# Designing a minibinder for a Spiribacter BPL/LPL catalytic domain-containing protein

Our target is a BPL/LPL catalytic domain-containing protein from Spiribacter.

Target sequence: MNETTSPSRSQPEDPRLRAEFPAVYEPDFLSVLDSVQAEAIRRADAGAGEGLLIWAAEQTHGQGQHGPWDSPAGGLYCAVLLEPDFPADRWPEVGLVAVLALGTAAAELLPPLTGLDYRWPNDILVNGYKVGGVNLTSHRGFLIVGAQLNIVPPVEGWEYASLVADGAAMTTPGEALTGYARHFIDFLQRWHDQGLAAVLKSLRARGLQDLDEQGGLTGETHQTLAAFFGELNP

Starting binder: RERENVLIFKKLGPEAVPLFQLFKKFVREVYGFDFDEALREDEDGEYDLIIFVSRQYAEEVLELLDRYEELYEEVYGR

In silico complex, binder last:
């Protein structure tokens, strides 16, 4: 079956890349977007369903959870569309699933003994500097899981940390994307089968230790996942 | 004492994958610390293992992992 929307010259295309995705995904590789979140919303309104995975080579209005994400060519910018069959009060937990997966995908590209840490609840740090993060948006019963990762700096001296600047071999965002997508569905399955406790166990073992049983931050800066990710409505 | 976490990489044959969970249990029970891991099967049926561990334990985990078959037999009798 041939898709009339098969990759065009505006998409970063590698037929082997499409074969690397688990069958549950419907990947779509785009060149320049306002944001992957905005495109996911448009696709949901146009009838797309769970499993849509949007990747952009560049974003003009990239979005993190609480502010912009500078998104020149060379990074990973993607969104996955979910139709949750679980209660909305659990939707923020998916942010922890996603950041666990993103950190795992980043780790696969880094040299031995590189520092890799998580900053609660949604950021990954390499050698102390933020290189990536996840965000959650809801729309008409959909949960949109965004992920961003700085991989190849667009210019020498770029002000933000990136994997290549921290010693990763020259790699393409496509390799990071397929790694993230595989880990995301694997950790989502673990979360589904074993609950949040399994995700928290991994995050604590990776150094994110100040987690309560609901994935909130303990201590003097006590905060819940729901407060951090904001209102997520079916 | 808060410590940066670092990455350790190892290639495992498929026969060693089930033993890795026993290794993790051994380290926790005998040496008193924990770590996390991720595995990815490569095209040859071997596995790329990534270990996420506090920097203060990284050398110890490397030494123990290189010798875990021997340590496993000494501790568990097989």
């Amino acid at each position: 079956m041939n898709e009339t929307t098969s990759p065009s010259r505006s998409q970063p295309e590698d037929p082997r890349l499409r074969a690397e995705f688990p069958a549950v995904y419907e990947p779509d590789f785009l060149s320049v977007l306002d944001s992957v979140q905005a495109e996911a919303i448009r696709r949901a309104d146009a009838g797309a369903g769970e499993g849509l995975l949007i990747w952009a080579a560049e974003q003009t209005h990239g979005q993190g959870q609480h502010g912009p994400w500078d998104s020149p060519a060379g990074g990973l910018y993607c969104a996955v569309l979910l139709e949750p069959d679980f209660p909305a009060d659990r939707w923020p937990e998916v942010g922890l699933v996603a950041v666990l997966a993103l950190g795992t995908a980043a780790a696969e590209l880094l040299p031995p003994l590189t520092g890799l840490d998580y900053r609660w609840p949604n950021d990954i740090l390499v050698n102390g500097y933020k290189v990536g993060g996840v965000n959650l948006t809801s729309h008409r019963g959909f949960l949109i899981v965004g992920a961003q990762l700085n991989i190849v700096p667009p210019v020498e001296g770029w002000e933000y940390a990136s994997l290549v600047a921290d010693g990763a071999a020259m790699t393409t965002p496509g390799e990071a994307l397929t790694g993230y997508a595989r880990h995301f569905i694997d950790f989502l399955q673990r979360w589904h089968d074993q609950g949040l406790a399994a995700v928290l166990k991994s995050l604590r073992a990776r150094g994110l230790q100040d987690l309560d049983e609901q994935g909130g931050l303990t201590g003097e800066t006590h905060q819940t996942l729901a407060a951090f990710f904001g209102e997520l409505n079916p | 004492r808060e410590r940066e976490n670092v990455l350790i990489f190892k290639k495992l044959g498929p026969e060693a994958v089930p033993l890795f969970q026993l290794f993790k249990k051994f380290v926790r029970e005998v040496y008193g610390f924990d770590f996390d891991e991720a595995l990815r099967e490569d095209e040859d049926g071997e596995y790329d293992l990534i270990i996420f561990v506090s920097r203060q334990y990284a050398e110890e985990v490397l030494e123990l992992l290189d010798r875990y078959e021997e340590l496993y037999e000494e501790v568990y009798g097989r």

Every structure and outcome here is a computational prediction about the binding interface, not a measurement.

## 1. L7H and F35K

Relative to the starting binder, our incumbent, the mutations L7H and F35K are predicted to strongly disfavor complex formation. The binder's Leu7 nestles against target Ala107, Leu110 and Leu116, while its Phe35 only grazes target Ala205. The mutant has no reliable docking arrangement to inspect, but polar histidine plausibly suits that greasy patch poorly.

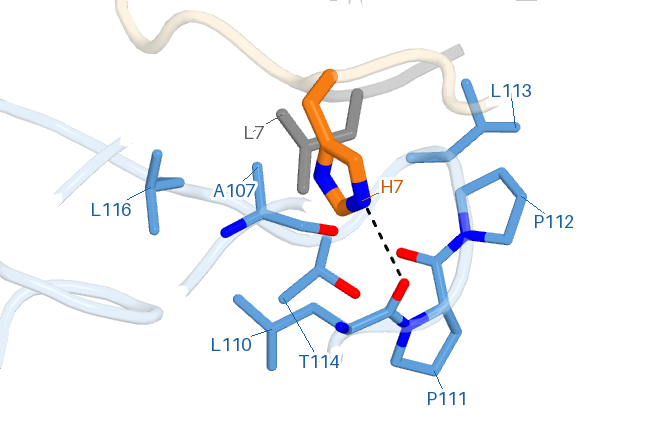
L7H near target Ala107, Leu110 and Leu116, with the old side chain gray, the new one orange and target residues blue. Throughout, dashed lines are the polar contacts of just the one model drawn; only those that persist from model to model count as bonds in the text.

## 2. A38L and A58G

So, A38L with A58G versus the incumbent: predicted binding is far weaker. The binder's alanines merely brush target Thr104 and Leu113, respectively, and the mutant finds no dependable placement. These contacts explain little, though leucine might crowd the interface, or glycine loosen the binder's second helix.

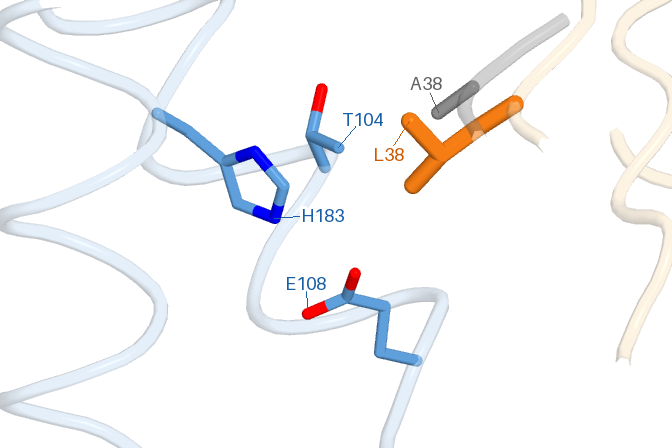
A38L beside target Thr104, Glu108 and His183.

## 3. L7I and F9K

For L7I with F9K, the prediction is favorable, and this mutant becomes the incumbent. The binder's Ile7 keeps leucine's packing and its backbone hydrogen bonds to target Leu113 and Thr114. Where Phe9 rested on target Pro112, Lys9 hydrogen-bonds to the backbone of target Ala107, Glu108 and Leu110.

A target helix ends here, and its exposed carbonyls should welcome a positive amine. That may outweigh the hydrogen bonds lost at binder Glu4 and Asn5, although we cannot separate the two mutations.

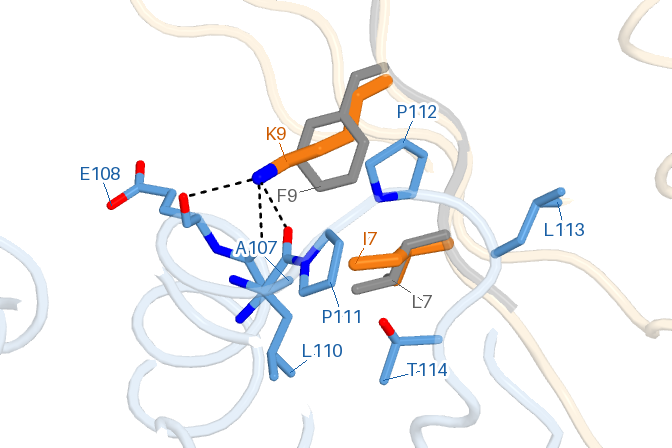
L7I and F9K along target Ala107 through Thr114.

## 4. A38S and I50H

The model's verdict on A38S with I50H is severely impaired binding. Binder Ser38, like alanine, hardly reaches target Thr104. Ile50 lies against target Ala107 and Glu108, but His50 keeps only Glu108, and binder Ile7 loses its backbone bond to target Thr114. Disturbed hydrophobic packing is a likely explanation.

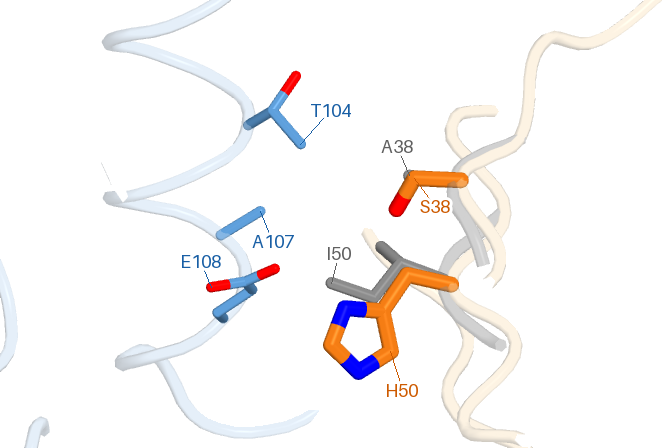
I50H and A38S near target Thr104, Ala107 and Glu108.

## 5. F52Y and R55E

Set against the incumbent, F52Y with R55E is predicted to bind far worse. Binder Phe52 sits among target Thr104, Ala107, Leu116 and Arg206, while Arg55 skims target Leu113 and Gly115. No convincing complex emerges. Perhaps tyrosine's hydroxyl is hard to bury, though the charge reversal could also matter.

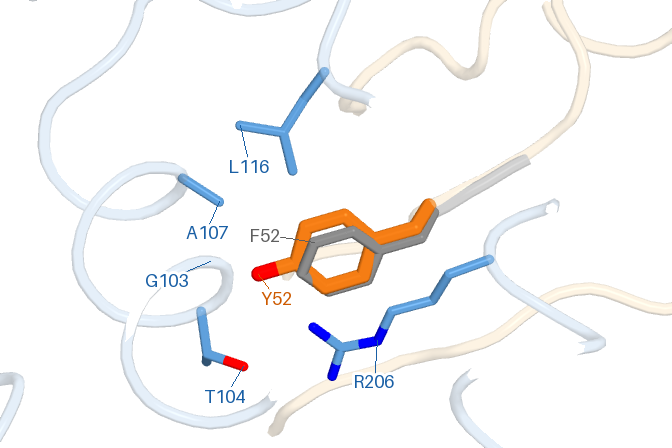
F52Y, laid onto the earlier design's pose, among target Thr104, Ala107, Leu116 and Arg206.

## 6. D36P and F52R

With D36P and F52R, predicted affinity is sharply down, and the docking is uncertain. Binder Asp36 hydrogen-bonds to target Ser202 and forms a salt bridge with target Arg206. Proline can do neither, and it fits strands poorly. Arg52, meanwhile, would bring positive charge toward that same target arginine. Either could be costly.

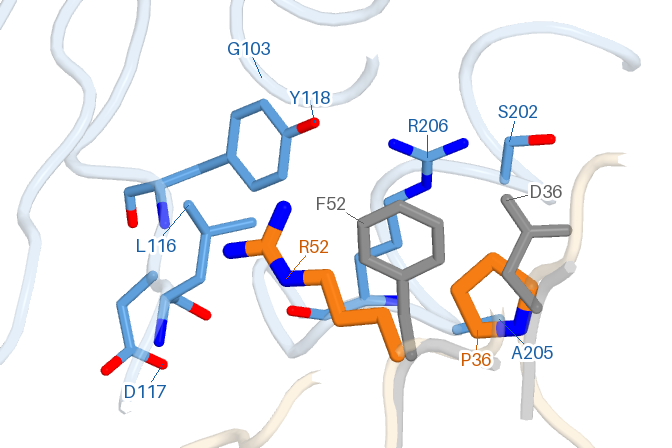
F52R and D36P, laid onto the earlier design's pose, near target Leu116, Ser202 and Arg206.

## 7. K9M and F35H

Relative to the incumbent, K9M with F35H seems to strongly disfavor the modelled complex. Binder Met9 still touches target Glu108 but loses lysine's hydrogen bonds, while His35, like phenylalanine, just brushes target Ala205. This supports a role for the amine, although binder Ile50 also slips off target Ala107 and like charges approach elsewhere.

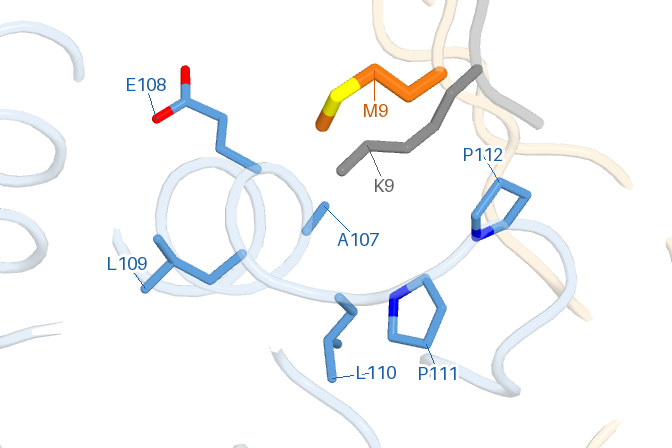
K9M beside target Ala107, Glu108 and Leu110.

## 8. R3N and E4R

So, R3N with E4R versus the incumbent: predicted binding is tighter, and we carry both forward. Binder Arg3 hardly meets target Asp117, whereas Asn3 settles against target Asn127. Glu4 holds a negative charge near Asp117; Arg4 removes it and makes a backbone hydrogen bond to that residue. Binder Glu2 also gains contact with Asp117. Relief of repulsion may contribute, but neither mutation is tested alone.

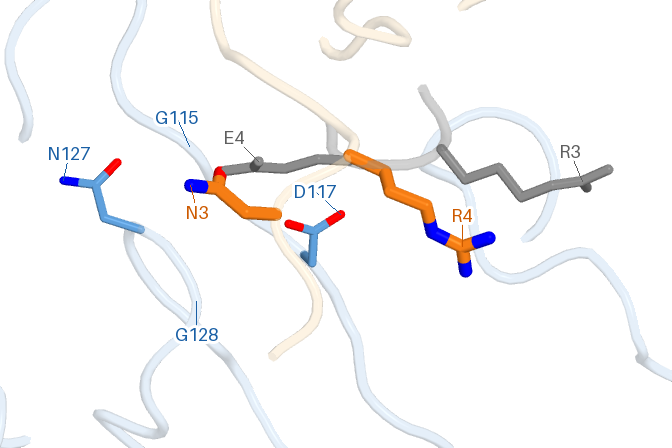
R3N and E4R near target Asp117 and Asn127, with the old binder laid onto the new pose.

## 9. D34S and R40T

For D34S with R40T, we see essentially no predicted effect, so the incumbent stays. Binder position 34 has no lasting target contact either way. Arg40, which paired with target Glu108 at the start, now lies against like-charged target Arg182. Thr40 hydrogen-bonds to Glu108 instead, an attractive trade with no evident payoff.

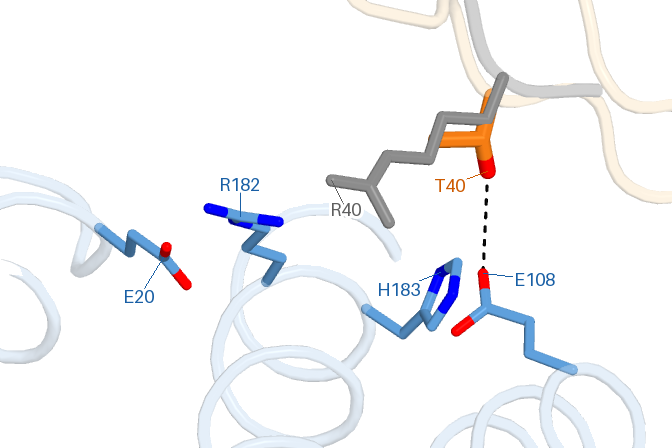
R40T near target Glu108, Arg182 and His183.

## 10. F35L and Y57R

The model reports largely unaltered binding for F35L with Y57R. Binder Leu35 grazes target Ala205 as phenylalanine does, and position 57 makes no consistent contact before or after. A few packing contacts elsewhere fade, but neither aromatic ring appears necessary.

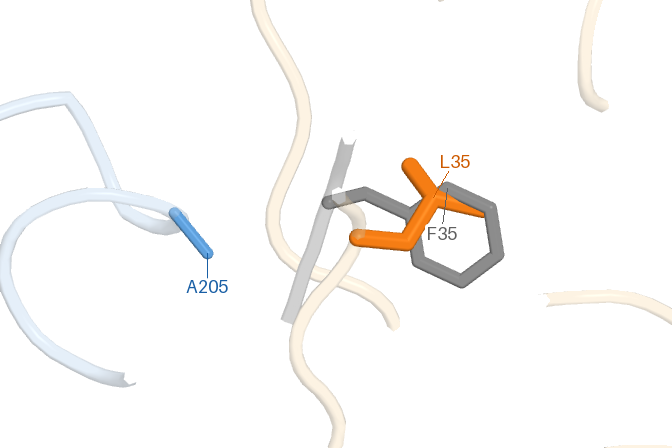
F35L beside target Ala205.

## 11. N3Q and F52Q

Compared with the incumbent, N3Q with F52Q is predicted to bind much worse. Binder Gln3 leaves target Asn127 and barely reaches target Asp117. Gln52 gains a hydrogen bond to target Tyr118 and stays against Arg206, but abandons target Thr104, Ala107 and Leu116. A new polar bond apparently cannot repay that lost packing.

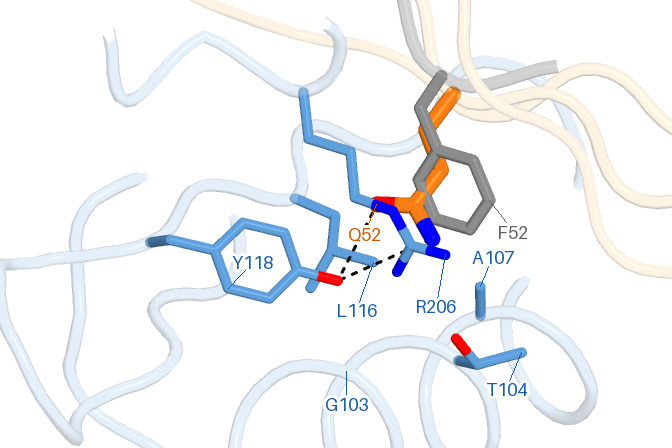
F52Q among target Ala107, Leu116, Tyr118 and Arg206.

## 12. V6I and I7R

With V6I and I7R, computed affinity drops steeply. The binder shifts, and Ile6 keeps only Leu113 of valine's target partners, Leu113 and Thr114. Arg7 hydrogen-bonds to the backbone of target Glu108 and Leu110, giving up isoleucine's backbone pairing and its packing on target Ala107 and Leu116. The charged side chain seems to pull the strand away from its seat.

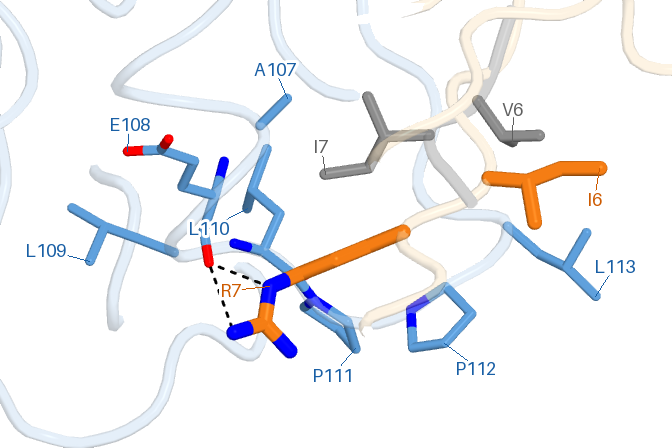
I7R and V6I near target Glu108, Leu110 and Leu113, with the old binder laid onto the new pose.

## 13. I7Y and F52Q

Relative to the incumbent, I7Y with F52Q is predicted to heavily disfavor complex formation. Binder Ile7 and Phe52 both cover target Ala107 and Leu116, and with both replaced, no trustworthy arrangement emerges. Tyrosine may be too bulky, but F52Q also appears in mutant 11, so we cannot single tyrosine out.

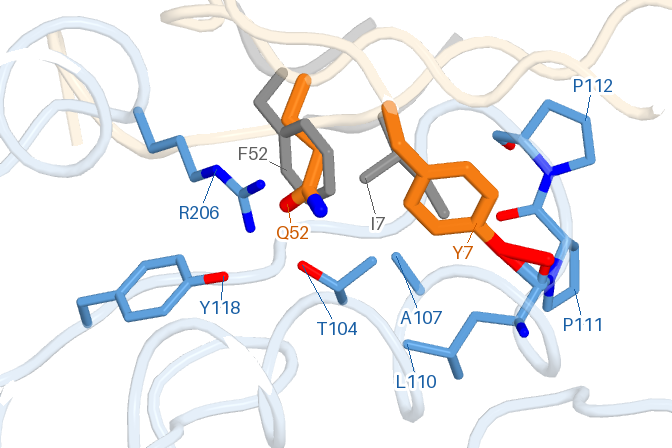
I7Y and F52Q near target Ala107, Leu110, Tyr118 and Arg206.

## 14. E37K and L62F

So, E37K with L62F versus the incumbent: predicted binding is weaker. Binder position 37 only skims target Arg206 either way, while Phe62 packs against target Leu113, which leucine barely reaches. The contacts don't explain the decline, though lysine near that arginine could be electrostatically unwelcome.

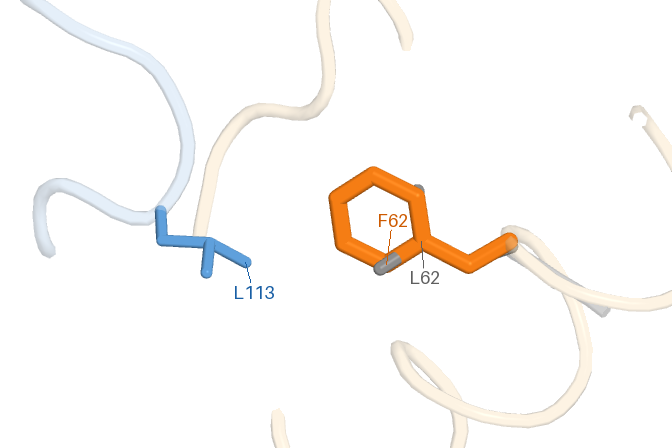
L62F beside target Leu113.

## 15. D34S and E43K

For D34S with E43K, the prediction is no appreciable effect. Both lie in binder loops and make no lasting target contact before or after, which probably explains why even a charge reversal is tolerated.

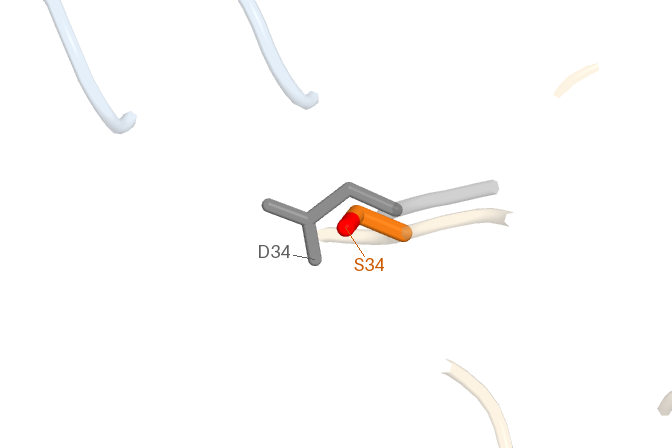
D34S, with no target residue close enough to draw.

## 16. E69Q and R78Q

The model returns much the same binding for E69Q with R78Q. Neither position, in the binder's second helix and at its C-terminus, engages the target consistently, charged or neutral. These charges seem dispensable.

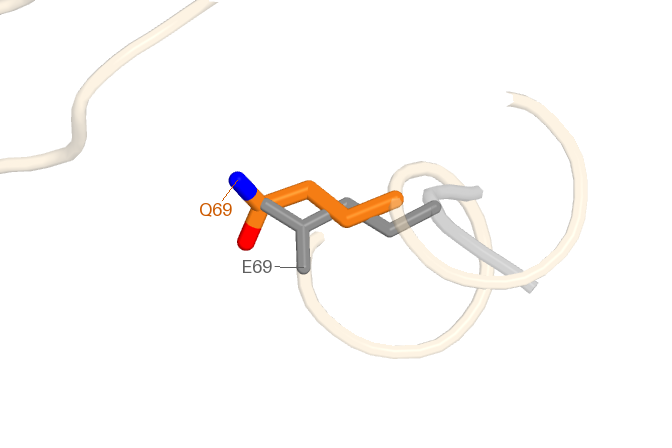
E69Q, with no target residue near enough to show.

## 17. R1I and L62A

Weighed against the incumbent, R1I with L62A is about equivalent in predicted binding. Binder Arg1 brushes target Gly128; Ile1 adds equally faint contacts with target Arg119 and Leu125. Ala62 gives up leucine's light touch on target Leu113. Such glancing contacts appear to count for little.

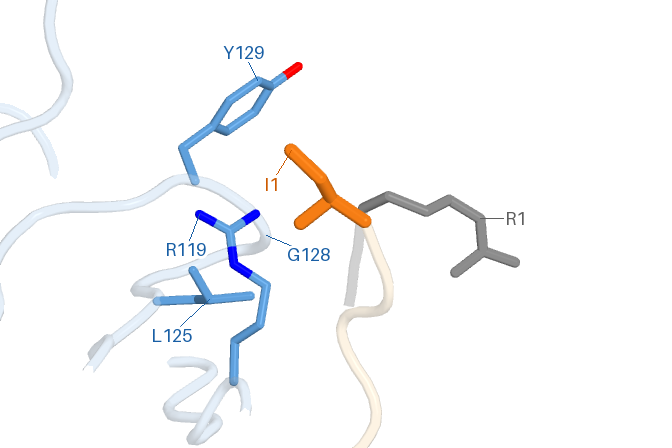
R1I near target Arg119, Leu125 and Gly128.

## 18. N3S and R40M

With N3S and R40M, predicted affinity is roughly flat. Binder Ser3 rests on target Gly115 instead of Asn127, and Met40 exchanges arginine's contact with target Arg182 for packing on target Glu108 and His183. Both positions seem to have some freedom.

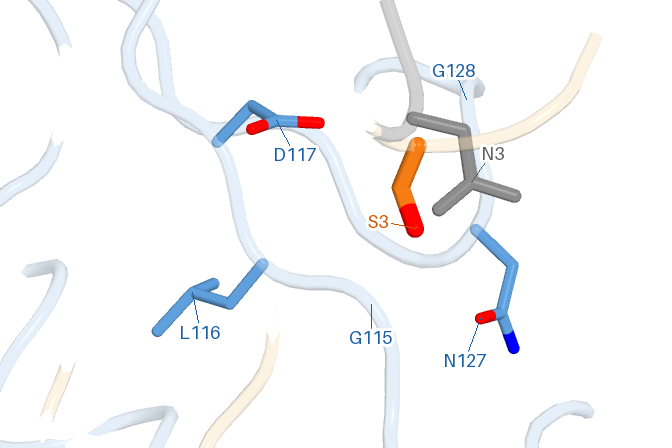
N3S near target Gly115, Asp117 and Asn127.

## What this target asks of a binder

The best design overall is mutant 8, which carries R3N, E4R, L7I and F9K. It is predicted to bind better than the start, with a confidently modelled interface.

Final binder: RENRNVIIKKKLGPEAVPLFQLFKKFVREVYGFDFDEALREDEDGEYDLIIFVSRQYAEEVLELLDRYEELYEEVYGR

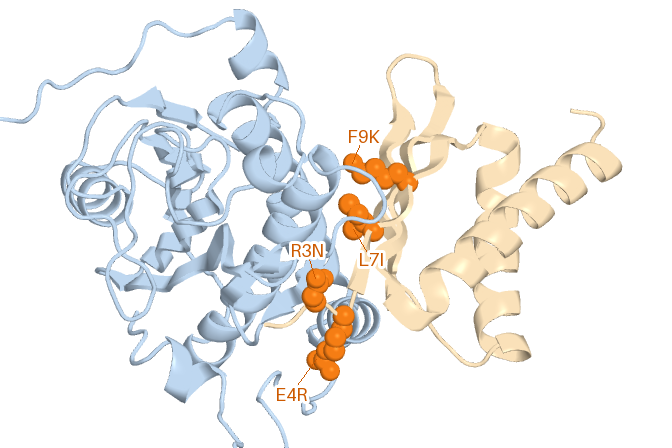
The whole final complex, with the target pale blue, the binder pale orange and side chains that differ from the start as orange spheres.

Because the mutations come in pairs, our lessons are inferences. The predictions favor a binder strand, Asn5 through Ile7, that pairs backbone to backbone with target Leu113, Thr114 and Leu116. They favor a hydrophobic cluster over target Ala107 and its neighbors: isoleucine or leucine at binder position 7, isoleucine at 50 and phenylalanine at 52.

Around that core, they favor binder Lys9 capping the target helix, Asp36 meeting target Ser202 and Arg206, and arginine over glutamate at position 4, near target Asp117. Binder positions 34, 40, 43, 57, 69 and 78 tolerate the changes tried.

Above all, the predictions argue against polar or charged replacements at binder positions 7, 50 and 52, even when they offer new hydrogen bonds.